# Changing a minibinder at its interface with a putative endonuclease

The target, a putative endonuclease from Bacteroidota (possibly a single domain): MYFAYILFSPERNKYYIGSCQDIEDRIRKHNTNHNGFTGKTGDWVLKWKEQHLDKASALKREKQIKNWKSRIMIEKLIRA

The starting minibinder, 77 residues long: VTEAELDALFVEANAALNALIEKAGLPNSPDPDAEYPGIVGYVYRKFREADRLAMKGGDKDTIASILRFVIEEARSN

Backbone model:
């Protein structure tokens, strides 16, 4: 079971698009490099996910979303 | 111009832009700040301008005009 996903960082005001098998583990990894021990915290929040049966289809979806090159299109997907 | 019409223009303009990049034989970068040469770069910057205006709640007729320009230029090469 694979996922395509979108994270948002309020501090950075940026989206991150990726794919993985374990979303909770992946979010924790995204946030670990920015913990409070260095004076910076990771604040990546899951905004959207989509389940895929195989890795190839999840990666294809990730690339499709990245190729939108549009923040407004990402935000509309999240609200849908 | 309605919100639904603007959504459709973004989808169409994105498809036309990506087709232009591939037709030109250029690498299709996922970086929104990617730079492309010549007319491809100009059309890309116009698409990004429309996206930024939409994010600011800009005038929908202005955004649609930019997107229609992107579509026409990308298809005309």
């Amino acid at each position: 079971m694979y996922f395509a996903y979108i994270l948002f960082s309020p501090e950075r005001n940026k989206y991150y698009i990726g794919s993985c098998q374990d979303i909770e583990d992946r979010i924790r990894k995204h946030n670990t490099n920015h913990n409070g021990f260095t004076g910076k915290t990771g604040d990546w929040v899951l905004k959207w996910k989509e389940q895929h049966l195989d890795k190839a289809s999840a990666l294809k979806r990730e690339k499709q979303i990245k190729n939108w090159k549009s923040r407004i299109m990402i935000e509309k997907l999240i609200r849908a | 111009v309605t919100e639904a019409e603007l959504d459709a223009l973004f989808v169409e303009a994105n498809a036309a832009l990506n087709a232009l990049i591939e037709k030109a034989g250029l690498p299709n970068s996922p970086d929104p700040d990617a730079e492309y040469p010549g007319i491809v770069g100009y059309v890309y910057r116009k698409f990004r301008e429309a996206d930024r205006l939409a994010m600011k709640g800009g005038d929908k007729d202005t955004i649609a005009s930019i997107l229609r320009f992107v579509i026409e230029e990308a298809r005309s090469n």

The site centres on a short target loop, Lys69 and Ser70, with helix on either side. The target's Lys66, Asn67 and Trp68 come before it, and Arg71, Ile72, Met73, Glu75 and Lys76 follow, making a positively charged surface with some exposed hydrophobic side chains. The binder meets it with helix 1, helix 2 and the loop between them. All structures here are computed, so read every effect on binding as a prediction rather than a measurement.

## Helices 1 and 2 around the target loop

The first mutant combines p.Phe47Leu and p.Asp51Tyr in helix 2. Phe47 rests against the target's Lys69 and Ser70, while Asp51 hydrogen bonds to target Ser70 and the backbone of Arg71 and Ile72. The modelled interaction gets much weaker, and the starting design stays. The binder has no reliable placement, so there are no new contacts to read. Lost packing, lost hydrogen bonds or crowding by tyrosine could each contribute.

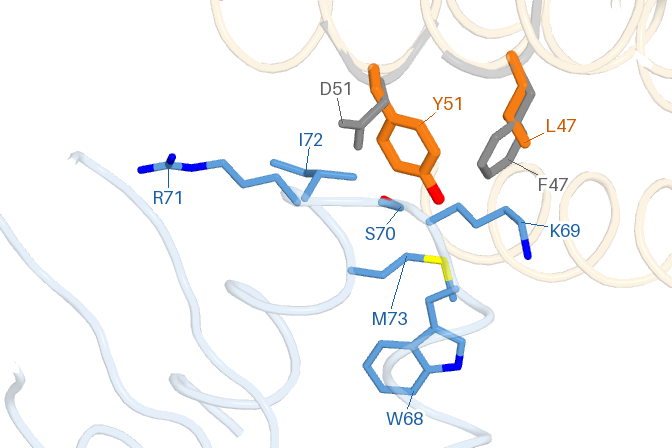
The changes p.Phe47Leu and p.Asp51Tyr are overlaid on the earlier pose near target residues Trp68 to Met73, with old side chains gray, new ones orange and target residues blue. Each close-up shows one of several predicted models, with close polar atoms joined by dashes; some don't hold up in repeat predictions, and the text doesn't count them.

The next mutant carries p.Phe47Leu alone, replacing the ring that lies against target Lys69 and Ser70. Again the modelled interaction is far weaker, with no dependable pose, so this change is enough to do the damage. Leucine is hydrophobic too, which suggests that the position needs the reach and flat face of a ring.

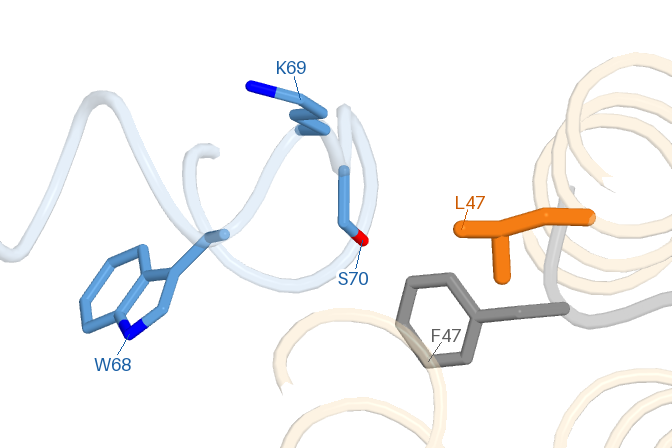
The change p.Phe47Leu is shown beside target Trp68, Lys69 and Ser70.

In helix 1, p.Val11Trp comes with p.Asn14Val. Val11 only grazes target Met73, whereas the binder's Asn14 touches target Trp68 and hydrogen bonds to the backbone of Asn67 and Trp68. This pair weakens the modelled interaction and is dropped. The pose is uncertain, but valine cannot make those side-chain hydrogen bonds, and tryptophan may be too bulky. Either could be responsible.

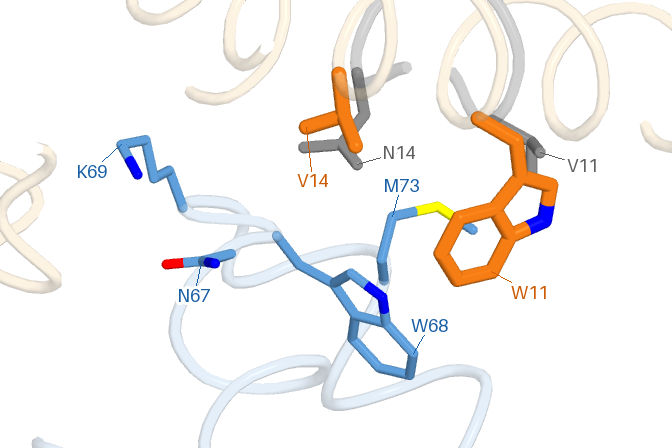
The changes p.Val11Trp and p.Asn14Val appear with target Asn67, Trp68, Lys69 and Met73.

## The binder loop and neighbouring helix 2

Two loop changes come together, p.Asn28Asp and p.Pro32Glu. Asn28 hydrogen bonds to target Lys69, and Pro32 has no consistent target contact. The modelled interaction gets stronger, making this the best design so far. Asp28 forms a salt bridge with target Lys69, and Glu32 forms one with target Arg71. Meanwhile, the binder's Ser29 loses its backbone hydrogen bond to Lys69, and its Arg48 sits near the similarly charged Arg71. Adding acids opposite a basic surface plausibly helps, although neither change is isolated.

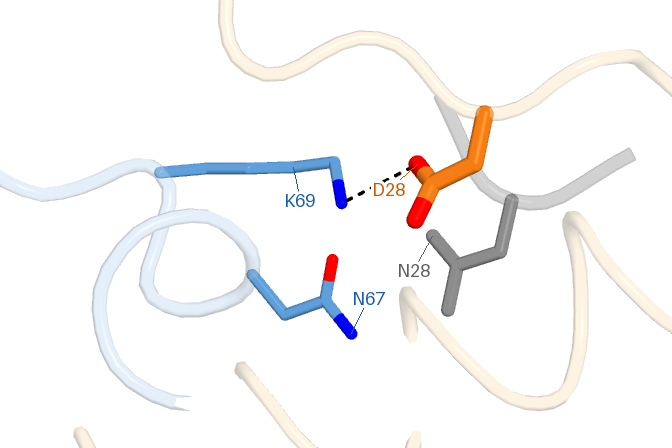
The change p.Asn28Asp is drawn with target Asn67 and Lys69.

On that background, a mutant adds p.Phe47Trp and p.Asp51Met. Phe47 contacts target Lys69 and Ser70, and Asp51 holds the target's Ser70 to Ile72 stretch through hydrogen bonds. The result is a much weaker modelled interaction, and neither change stays. No trustworthy pose emerges. Methionine cannot reproduce the carboxylate's bonds, and the larger ring may not fit.

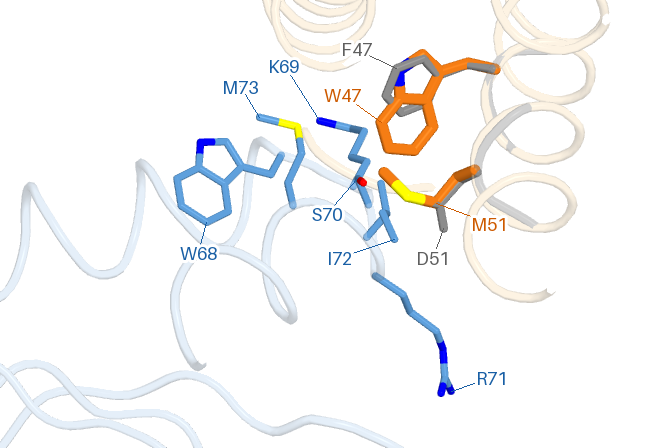
The changes p.Phe47Trp and p.Asp51Met are superimposed on the earlier pose beside target Trp68 to Met73.

Another mutant pairs p.Asp33Trp with p.Asp51His. Asp33 just brushes the target's Lys14, while Asp51 bonds to target Ser70 and the backbone beyond it. The modelled interaction weakens sharply, so the pair is discarded. With no settled pose, the cause is uncertain, though Asp51 has much more contact to lose than Asp33.

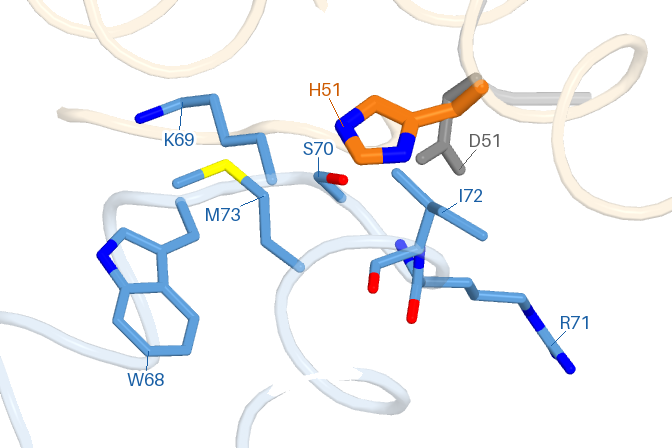
The change p.Asp51His is laid over the earlier pose with target Trp68 to Met73.

The single change p.Asp33Gln replaces that same loop aspartate at the edge of target Lys14. The modelled interaction gets stronger, and Gln33 joins Asp28 and Glu32 in the best design so far. Gln33 makes no lasting target contact. Asp28 trades its salt bridge with target Lys69 for a backbone hydrogen bond, Glu32 loses its bridge to target Arg71, and Pro30 comes away from target Lys66. These contacts don't explain the gain, which may instead reflect the loop's preferred shape.

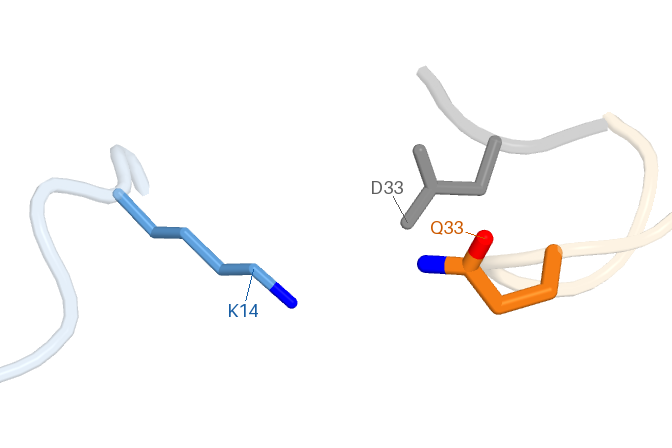
The change p.Asp33Gln is shown with the target's Lys14.

Next come p.Pro30Asp and p.Arg48Gln. Pro30 now has no regular partner, and Arg48 hydrogen bonds to the backbone of target Lys69. Together they give a weaker modelled interaction and are not kept. Asp30 touches target Lys66, but Gln48 makes no steady contact. The salt bridges from the binder's Asp28 and Glu32 return, while target Lys69 loses its packing with binder Ile21 and its backbone hydrogen bond with Asp28. Extra salt bridges apparently don't compensate for a looser hold around Lys69.

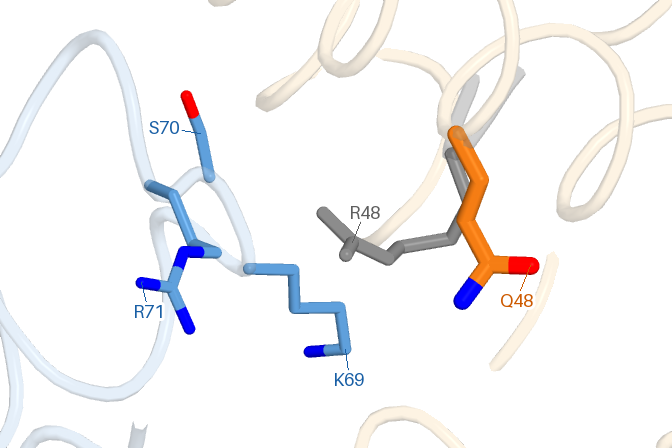
The change p.Arg48Gln appears beside target Lys69, Ser70 and Arg71.

## The target helices flanking Lys69 and Ser70

In helix 2, p.Phe47Tyr is combined with p.Met55Asp. Phe47 sits on target Lys69 and Ser70, and Met55 lies across target Arg71, Ile72 and Glu75. The modelled interaction gets weaker, leaving the best design so far in place. Tyr47 still touches Lys69 and hydrogen bonds to the backbone of target Trp68, but no longer packs against Ser70. Asp55 forms a salt bridge with Arg71, yet gives up Ile72 and sits near the negative Glu75. The binder's Phe10 also loses target Met73. Reduced hydrophobic contact and charge repulsion are plausible costs, but the two changes cannot be separated.

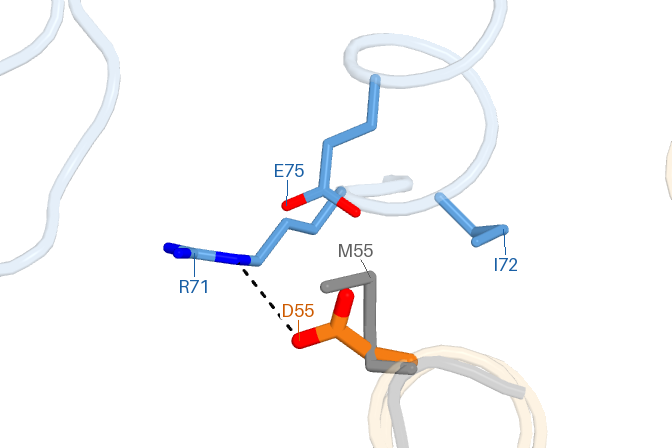
The change p.Met55Asp is drawn with target Arg71, Ile72 and Glu75.

The following mutant carries p.Phe10Tyr and p.Asp51Asn. Phe10 covers target Ile72 and Met73, next to the hydrogen bonds Asp51 makes with target Ser70, Arg71 and Ile72. A far weaker modelled interaction results, without a reliable pose, and both are dropped. Asparagine keeps aspartate's size, so the charge may matter: a carboxylate suits the exposed backbone NH groups at the start of a helix. Tyrosine's hydroxyl could also be unwelcome on the hydrophobic patch.

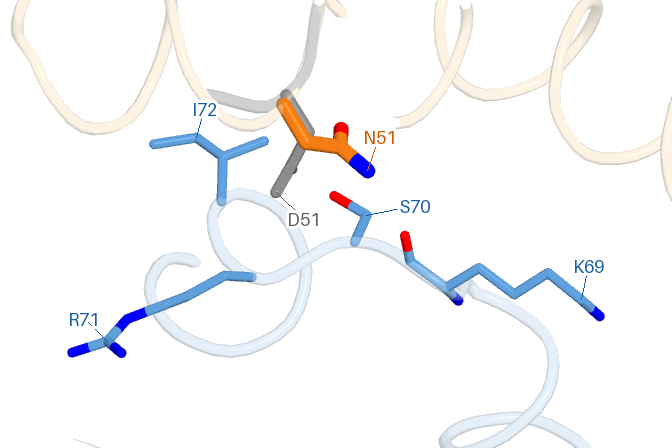
The change p.Asp51Asn is overlaid on the earlier pose near target Lys69 to Ile72.

Now p.Pro30Asp is made alone, at a proline with no persistent target contact. The modelled interaction weakens, and proline stays. Asp30 packs against target Lys66 and forms a salt bridge with it, but Asp28 loses its backbone hydrogen bond to target Lys69. Both Asp30 mutants lose that bond, suggesting that proline's rigidity helps position the loop.

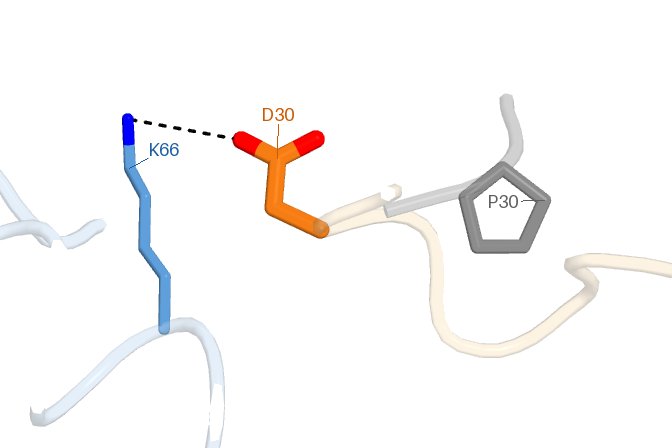
The change p.Pro30Asp is shown near target Lys66, with the old binder laid onto the new pose.

Another mutant joins p.Glu3Met to p.Phe47Leu. Glu3 forms a salt bridge with target Lys76, and Phe47 lies against target Lys69 and Ser70. The modelled interaction becomes much weaker, and the mutant is set aside. Its placement is unresolved. Leu47 alone has that effect in the starting design, so this says little about Glu3.

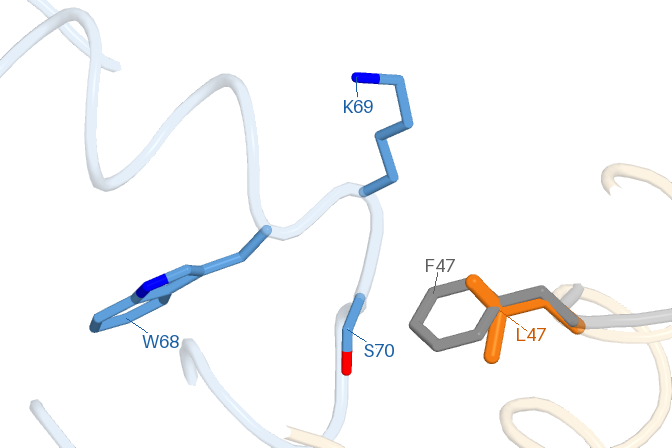
The change p.Phe47Leu is superimposed on the earlier pose with target Trp68, Lys69 and Ser70.

## Helix 3 and the contacts from Lys66 to Glu75 of the target

The change p.Thr62Val affects a binder threonine in helix 3 that makes no regular contact with the target. The modelled interaction is essentially unchanged, and threonine is retained. Valine finds no partner either, as might be expected away from the interface.

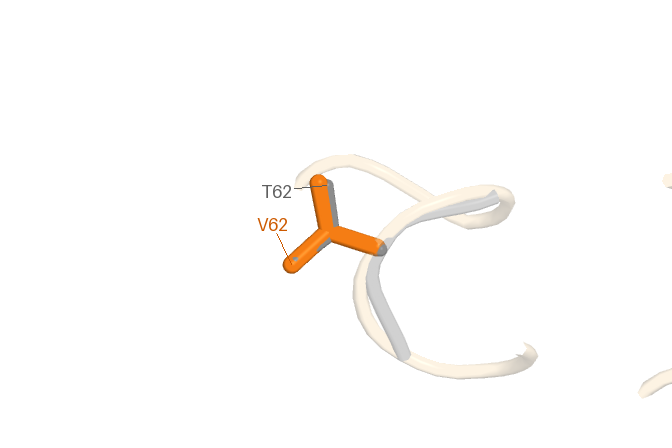
The change p.Thr62Val is shown with no target residue close enough to draw.

With p.Asp28Asn, the original residue replaces an aspartate that has a backbone hydrogen bond to target Lys69. The modelled interaction stays about the same, so Asp28 remains. Asn28 hydrogen bonds to Lys69, and the binder's Ser29, Pro30 and Glu32 regain their contacts with target Lys69, Lys66 and Arg71, respectively. Binder Ile21 loses its contact with Lys69. In this background, a negative charge at position 28 seems dispensable.

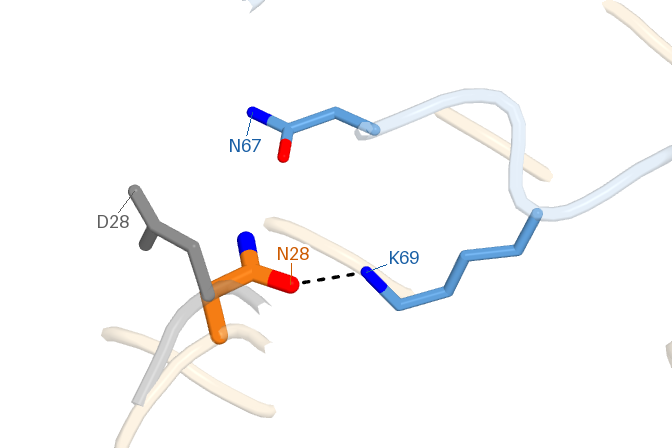
The change p.Asp28Asn appears with target Asn67 and Lys69.

A further mutant combines p.Asp28Thr and p.Met55Tyr. Asp28 has its backbone bond to target Lys69, and Met55 touches target Arg71, Ile72 and Glu75. The modelled interaction strengthens, and both changes enter the best design so far. Thr28 keeps the backbone bond and adds a hydrogen bond to target Asn67, while Tyr55 rests on Arg71 and Ile72. The binder's Pro30 and Asp31 now meet target Lys66, Asp31 with a salt bridge, although binder Ile21 leaves Lys69. The gain could come from a better seated loop, the aromatic packing, or both.

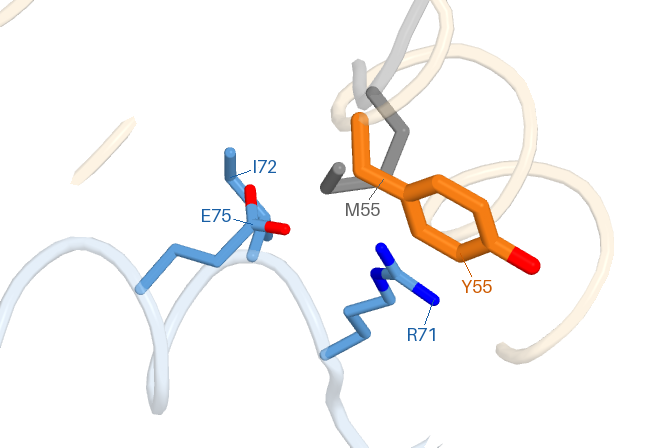
The change p.Met55Tyr is drawn beside target Arg71, Ile72 and Glu75.

On that design, p.Arg48Gln is paired with p.Asp51Trp. Arg48 bonds to the backbone of target Lys69, and Asp51 to target Ser70 and the backbone of Arg71 and Ile72. The modelled interaction gets far weaker, and neither change is kept. There is no credible pose. The earlier Gln48 mutant keeps a pose and suffers less, which points toward bulky Trp51 as the larger problem without isolating it.

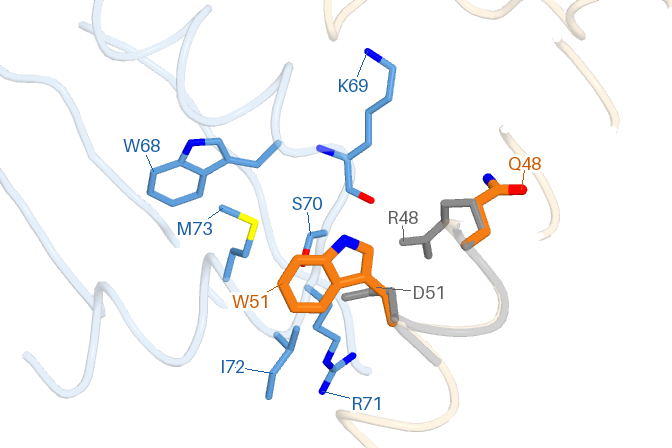
The changes p.Arg48Gln and p.Asp51Trp are laid over the earlier pose near target Trp68 to Met73.

## The whole interface

The overall best design differs from the start by p.Asn28Thr, p.Pro32Glu, p.Asp33Gln and p.Met55Tyr. Its modelled interaction is much stronger than the starting design's, and its interface is confidently predicted.

Its sequence: VTEAELDALFVEANAALNALIEKAGLPTSPDEQAEYPGIVGYVYRKFREADRLAYKGGDKDTIASILRFVIEEARSN

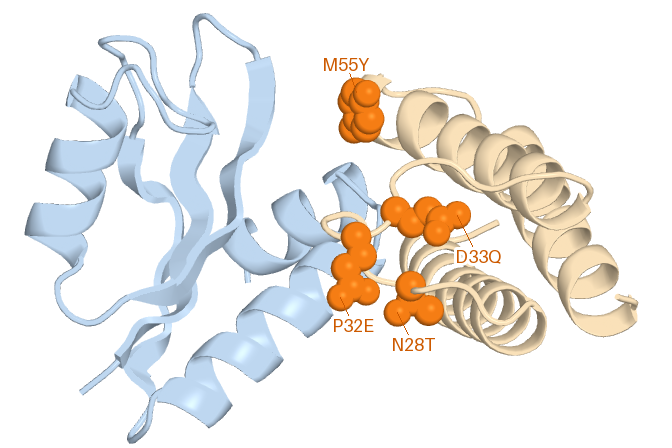
The whole final complex shows the target in pale blue and the binder in pale orange, with side chains that differ from the start as orange spheres.

The predictions favor a binder that surrounds target Lys69 and Ser70 and hydrogen bonds to the nearby backbone. On helix 2, that means phenylalanine at 47, where leucine alone is very costly, and aspartate at 51. Every mutant replacing Asp51 has a much weaker modelled interaction, although each carries a second change. The binder's Asn14 and Arg48 also reach the target backbone and look worth keeping, again on evidence from paired changes.

Around that centre, the favored design covers target Ile72 with Phe10, Ala54 and Tyr55, and faces target Lys76 with the acidic Glu3 and Asp7. In the binder loop, the predictions favor a small polar residue at 28, proline at 30 and glutamine over aspartate at 33. They argue against bulky or uncharged replacements at 51, and against adding acids simply because the target is basic: the mutants carrying Asp30 or Asp55 gain salt bridges, yet their modelled interactions get weaker.